Minibinder variants against CadC

The target is the cadmium resistance transcriptional regulatory protein CadC.

Target sequence: MKSKEAVQALSALAQESRLEVFRLLVRCGEEGLAAGQIAEQLDVPPATMSFHLKELTRAGLIEQRREGRSLIYTLDFKGMRSLLAYLTEDCCQGHPELCPPDYSKSDCRGSARSRGRKQKRM

Starting binder sequence: SPRRAMAKLPAKEQAKAAKKMALDAIKEAKKVDPEVFDRFEKAVNELFAEFEKEFKKAKTPKEKQFAALQMRVLTSVAEFYIGMYMAKANQ

Here is the predicted structure of the unmutated complex.
């Protein structure tokens, strides 16, 4: 029994829409995205997306902050660190420099709706 | 999209593609830091072996699909770790 948090995180990600949310928020880094932006980009109905975001939050993989009337979702590095520590557990046997670094930044500019996904050029 | 097209493949093909993507990414990462990524590869391969056992034991299409999803998750997490590591190493 390595870690209940790591197992819970893997289980929460083992669903098509939740995996795509995770991958999207990895690219967005600390900027994150509002729930509506996530739903729009992944073409998932808002109510369905709300359920998946709750499941990912409960698993400790994403967190939210309020900006005005919007909830912005980002990766939760506490949960991500636990999952990565499980996967890299040998690297901490006297070599803390080999443990996962903190996540700090990513390029989110092209992944919102403004990219247009190459607009189906053909 | 290419990634959504993977979800439409048979579960066995999804599992094969996910494993290949993860191992290819780790192979490139080992060129940058072989000590870290040799250890990472061992851990990743142990989990792939466990998920492959679960796939082989699976009796229903739903169980096979779940095992394939676990392998796709592992690949995504591996890509995430490599990305974070490379971003820090390039500072």
């Amino acid at each position: 029994m390595k870690s209940k948090e790591a197992v819970q995180a893997l289980s929460a990600l083992a669903q098509e829409s939740r995996l795509e949310v995770f991958r999207l928020l990895v690219r967005c880094g600390e900027e994150g995205l509002a729930a509506g932006q996530i739903a729009e980009q992944l073409d998932v109905p808002p109510a369905t997306m709300s359920f998946h975001l709750k499941e990912l939050t409960r698993a400790g993989l994403i967190e939210q902050r309020r900006e005005g009337r919007s909830l912005i979702y980002t990766l939760d590095f506490k949960g991500m660190r636990s999952l990565l520590a499980y996967l890299t557990e040998d690297c901490c046997q006297g070599h803390p420099e080999l443990c996962p670094p903190d996540y700090s930044k990513s390029d989110c500019r092209g992944s919102a709706r403004s990219r247009g996904r190459k607009q189906k050029r053909m | 999209s290419p990634r959504r097209a993977m979800a439409k493949l048979p579960a066995k093909e999804q599992a094969k593609a996910a494993k290949k993507m993860a191992l290819d990414a780790i192979k490139e990462a080992k060129k940058v830091d072989p000590e870290v990524f040799d250890r990472f590869e061992k851990a990743v391969n142990e989990l792939f072996a466990e998920f492959e056992k679960e796939f082989k034991k699976a009796k229903t299409p739903k169980e096979k699909q779940f095992a394939a999803l676990q392998m796709r998750v592992l690949t995504s997490v591996a890509e995430f770790y490599i990305g974070m590591y490379m971003a820090k190493a390039n500072q």

All structures and outcomes here come from computed predictions, and none from measurement.

1. True or false: swapping R to Y at position 72 of the starting binder is predicted to favor binding. False; it is predicted to disfavor binding. On binder helix 4, R72 forms a salt bridge with target E16 and rests against L19. The tyrosine variant cannot be placed reliably, so its contacts are unknown, though losing the charge pair is a plausible cause. The starting design remains the parent, the best design so far.

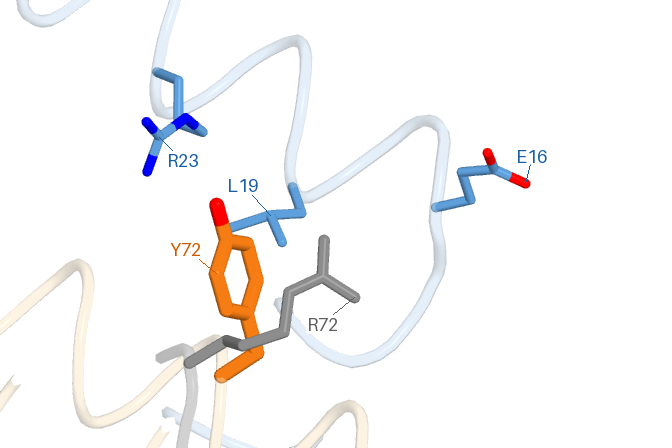
R to Y at position 72, with the old side chain gray, the new one orange, and target E16, L19 and R23 blue. Dashes in these pictures mark polar contacts in a single prediction; the text goes by what most predictions agree on, which may be fewer bonds.

2. Is the variant with R to H at position 3 predicted to bind worse than the parent? No, it ranks far better and becomes the parent. On binder helix 1, R3 presses against target R23, bringing two positive charges together. Histidine, usually neutral, keeps the contact and adds a hydrogen bond to R23. That exchange probably outweighs the loss of binder R4's hydrogen bond to the backbone of target L42.

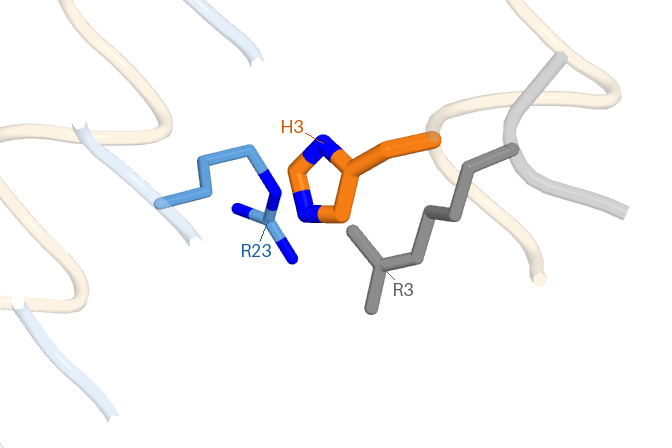
R to H at position 3, with target R23.

3. Does A to K at position 43 improve predicted recognition of the target? Yes, greatly, and the swap is kept. On binder helix 3, A43 only grazes target L87, whereas lysine lies against Y86, L87 and E89. Its long hydrocarbon stem likely supplies packing, and its charge may suit the acidic E89. The gain comes although binder F80 loses contact with target L84, and binder Y81 loses a hydrogen bond to the backbone of target L98.

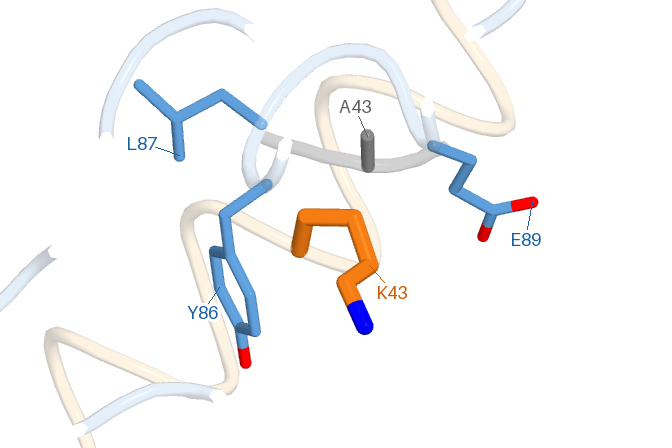
A to K at position 43, with target Y86, L87 and E89.

4. True or false: relative to the parent, F to W at position 80 is expected to favor binding. False; predicted binding is about the same, so F80 stays. This helix 4 residue meets a hydrophobic patch of target F22, V26, L75 and F77. Tryptophan keeps V26 and F77 but trades the others for M80 and L84, apparently an even exchange.

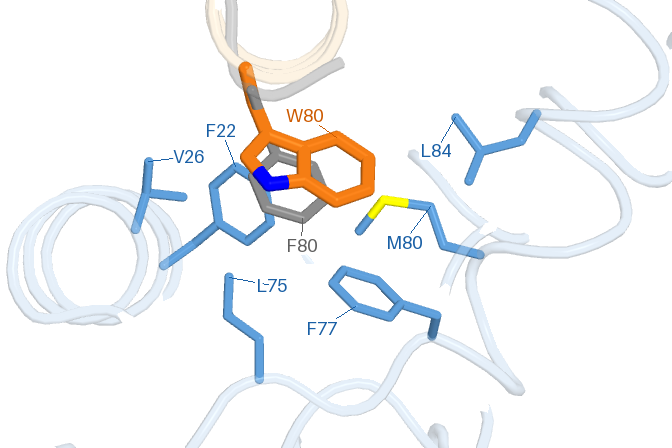
F to W at position 80, with target F22, V26, L75, F77, M80 and L84.

5. Is the variant with V to A at position 73 modelled as a worse binder than the parent? No, it is better, and it is carried forward. On helix 4, valine touches target L10, L13, A14 and L19. Alanine retains only L13, while binder F66 gains contact with target S11. A smaller side chain may let the helix settle more comfortably, though the contacts alone do not establish why.

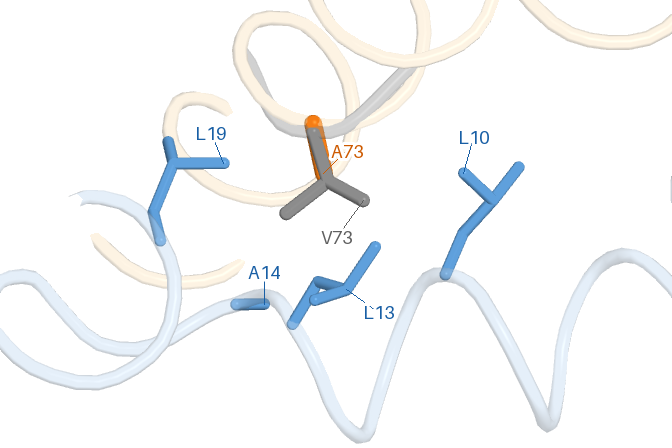
V to A at position 73, with target L10, L13, A14 and L19.

6. Does M to N at position 84 confer better computed recognition? No; it is essentially unaffected, and the parent stands. Both side chains reach from helix 4 to P101 in a target loop. Asparagine adds a hydrogen bond to the backbone of target D102, and binder F80 now also meets P101. The cost of drawing a polar amide out of water may offset these additions.

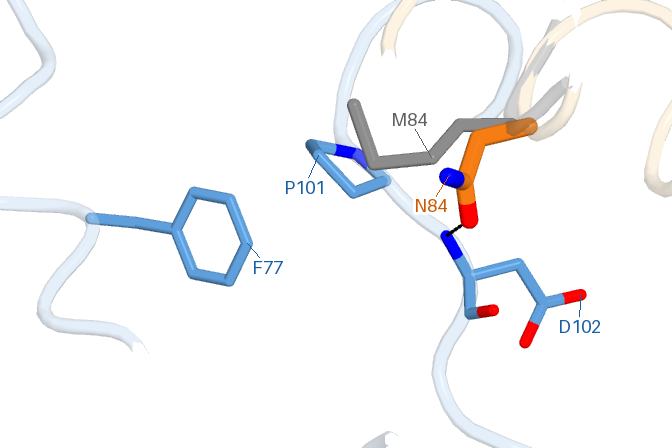
M to N at position 84, with target F77, P101 and D102.

7. True or false: S to E at position 76 is predicted to favor binding. False; the variant ranks level with the parent and is set aside. On helix 4, serine sits against target F22 and R23 and hydrogen-bonds to the latter. Glutamate forms a salt bridge with R23 and touches L19 and F22. However, binder R4 now lies near target R23, and their repulsion may cancel the benefit.

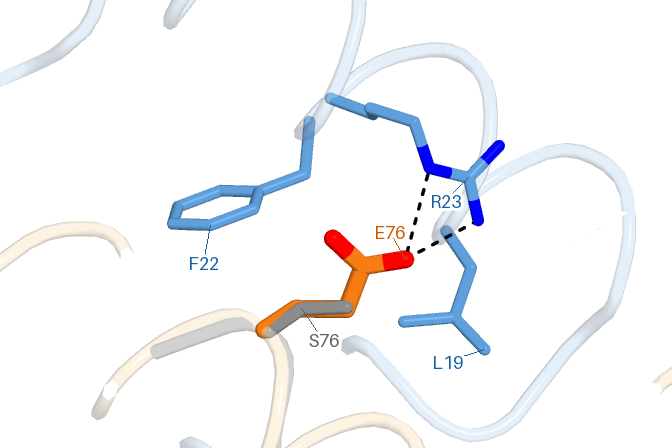
S to E at position 76, with target L19, F22 and R23.

8. Is the variant with L to M at position 69 expected to bind worse than the parent? No, it is equivalent, and L69 stays. Leucine on helix 4 covers target loop residues A14 and Q15. The similarly hydrophobic methionine keeps both and extends to L19, without evident benefit.

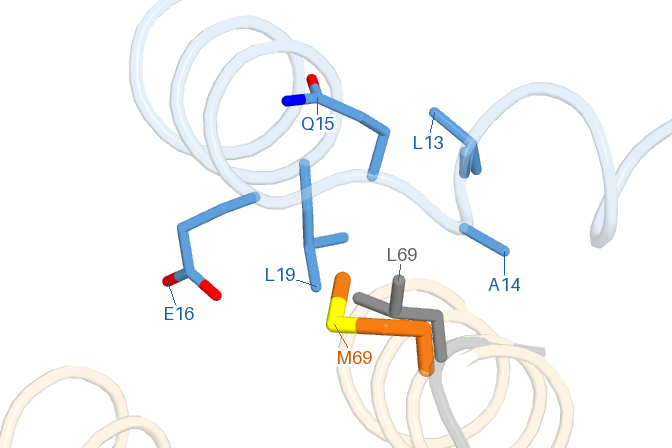
L to M at position 69, with target L13, A14, Q15, E16 and L19.

9. Does A to Y at position 7 improve modelled recognition? No; it hardly changes, so the swap is dropped. Alanine on helix 1 only brushes target E16, and the much larger tyrosine does no more. Binder M84 picks up target P100, but position 7 itself seems peripheral.

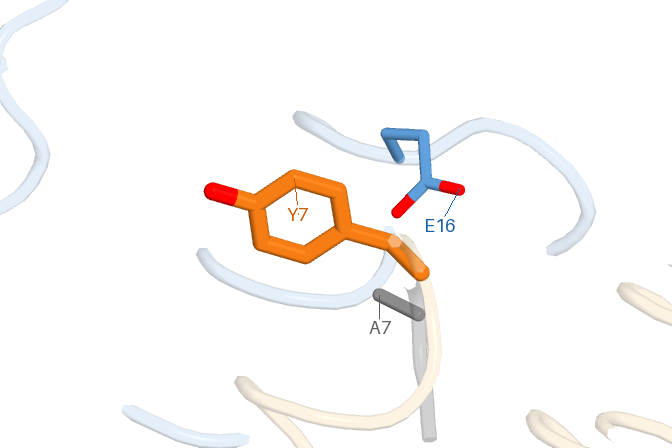
A to Y at position 7, with target E16.

10. True or false: Y to T at position 81 is computed to favor binding. False; predicted binding is much the same, and Y81 stays. The tyrosine on helix 4 leans on target T88, while the shorter threonine only skims L84, L87 and T88. This suggests that the ring contributes little.

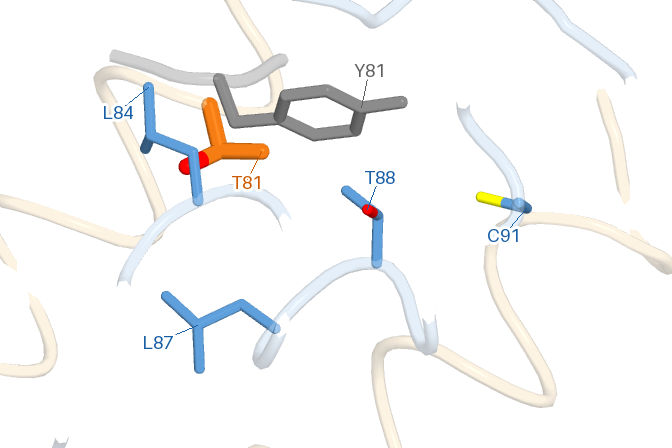
Y to T at position 81, with target L84, L87, T88 and C91.

11. Is the variant with L to M at position 47 predicted to bind worse than the parent? No, it is comparable, and the parent is retained. Leucine on helix 3 contacts target Y86. The flexible methionine also reaches target A6, V7 and L10, and binder M84 gains target P100. The contacts do not explain why broader packing brings no advantage.

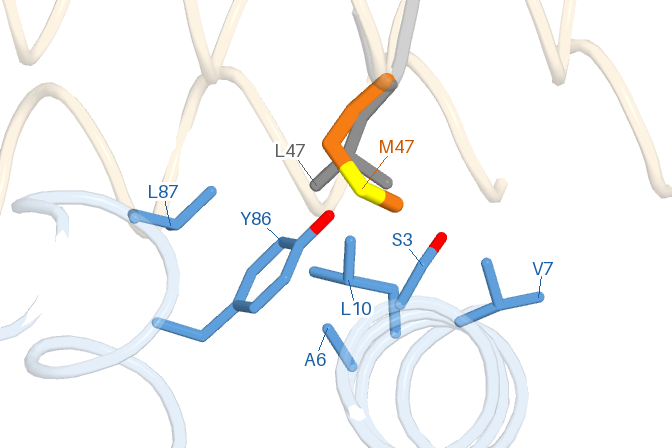
L to M at position 47, with target S3, A6, V7, L10, Y86 and L87.

12. Does M to I at position 84 improve expected recognition? No; it is about the same, so M84 stays. The branched isoleucine gives up methionine's contact with target P101 and only lightly meets target L84 and D102. Packing against that proline appears dispensable.

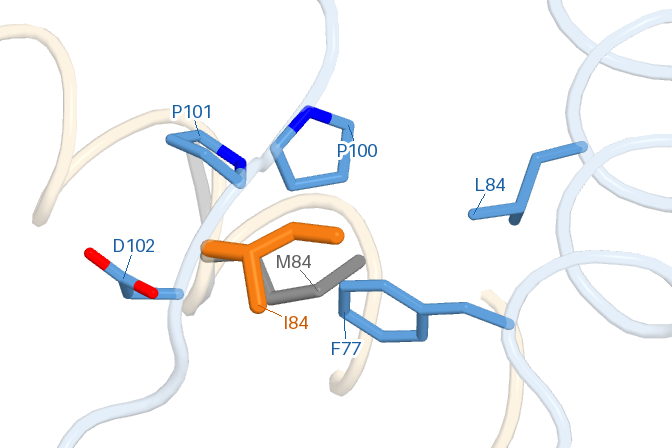
M to I at position 84, with target F77, L84, P100, P101 and D102.

13. True or false: F to Y at position 80 is predicted to favor binding. False; the variant roughly matches the parent, which keeps F80. Phenylalanine here contacts target F22, V26, L75, F77 and M80, and tyrosine exchanges F77 for L84. As with tryptophan, the patch seems to accept a different aromatic ring.

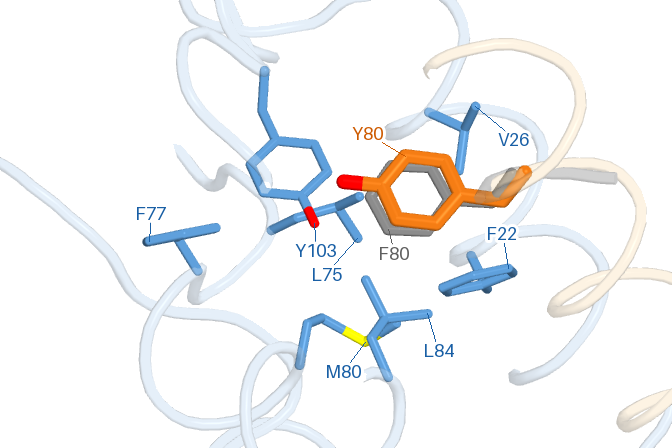
F to Y at position 80, with target F22, V26, L75, F77, M80, L84 and Y103.

14. Is the variant with F to V at position 40 modelled as a worse binder? No, it is equivalent, and F40 remains. Phenylalanine on helix 3 rests on target L87, whereas valine meets T88, and binder R39 gains contact with target C91. A smaller hydrophobic side chain seems sufficient here.

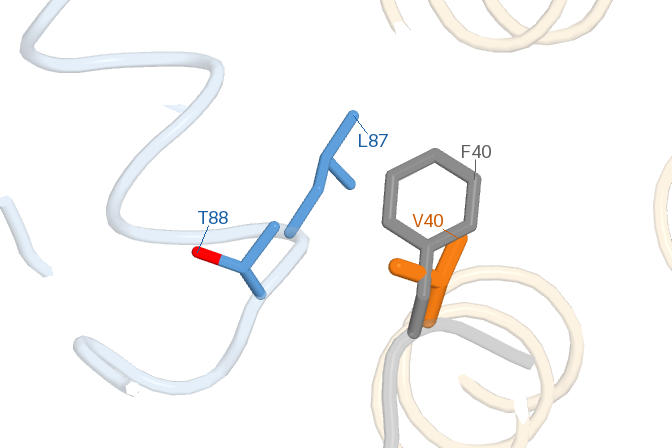
F to V at position 40, with target L87 and T88.

15. Does L to G at position 69 confer better predicted recognition? No; it is little affected, and the parent stands. Without a side chain, glycine loses leucine's packing against target A14 and Q15 and only grazes L13 and A14. The binder also shifts on the target, which might compensate for the loss.

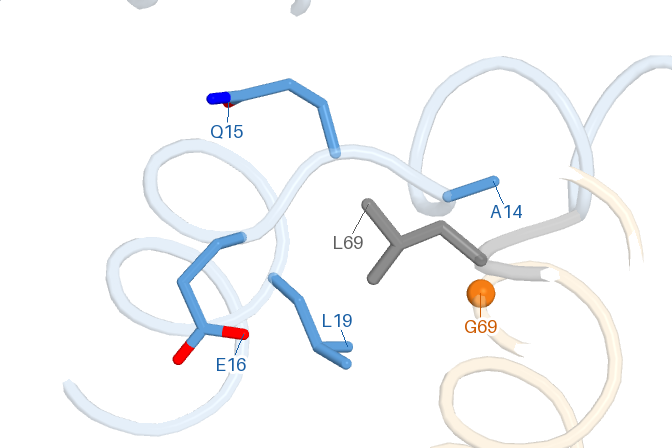
L to G at position 69, with target A14, Q15, E16 and L19.

16. True or false: Q to N at position 91 is expected to favor binding. False; predicted binding is effectively unchanged, and Q91 stays. At the binder's C-terminal end, neither amide makes a lasting contact with the target, so shortening the side chain probably matters little.

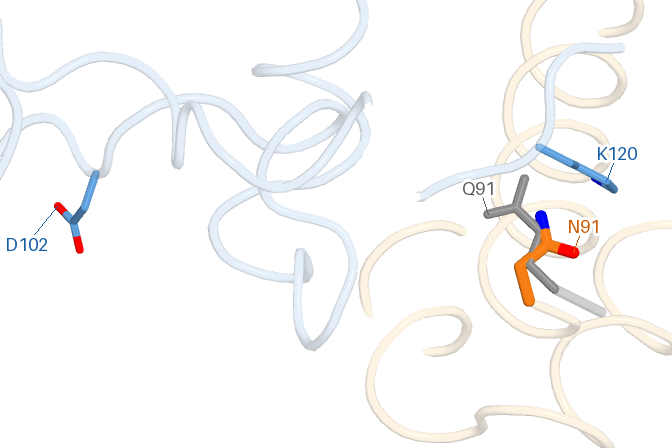
Q to N at position 91, with target D102 and K120.

The best design overall is variant 5, which combines R to H at position 3, A to K at position 43 and V to A at position 73. It is predicted to bind far better than the start, and its interface is modelled with confidence.

Final binder sequence: SPHRAMAKLPAKEQAKAAKKMALDAIKEAKKVDPEVFDRFEKKVNELFAEFEKEFKKAKTPKEKQFAALQMRALTSVAEFYIGMYMAKANQ

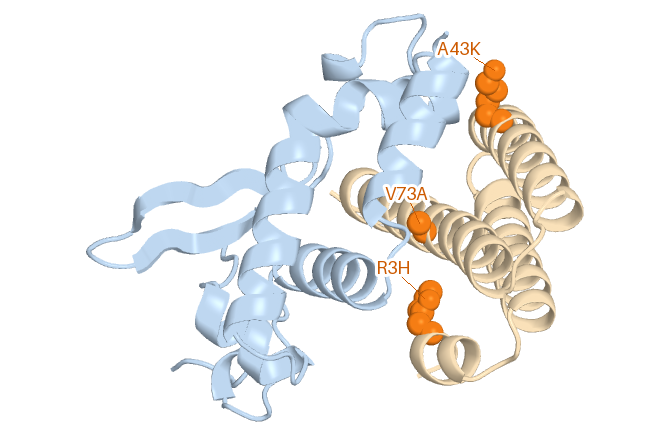
The final complex, with the target pale blue, the binder pale orange, and side chains that differ from the start as orange spheres.

The predictions favor an interface built around binder helix 4. There they prefer R72, paired with target E16, over tyrosine, and a small alanine over valine at position 73, against target L13. Position 80 covers the hydrophobic patch around target V26 about equally well with F, W or Y, although only aromatic residues are tested. Position 76 can engage target R23 with either serine or glutamate. Binder F66, L74 and V77 add hydrophobic packing, and Q70 hydrogen-bonds to target S11, but no swap tests their importance.

Beside this helix, the largest predicted gains come from a hydrogen-bonding histidine at position 3, facing target R23, and a long, positive lysine at position 43, along target Y86, L87 and E89. The predictions argue against placing arginine at position 3 next to target R23, giving up the salt bridge to target E16, or adding bulk at position 73. Binder positions 7, 40, 47, 69, 81, 84 and 91 tolerate the swaps tried without benefiting, so extra contacts alone are no reason to expect tighter binding.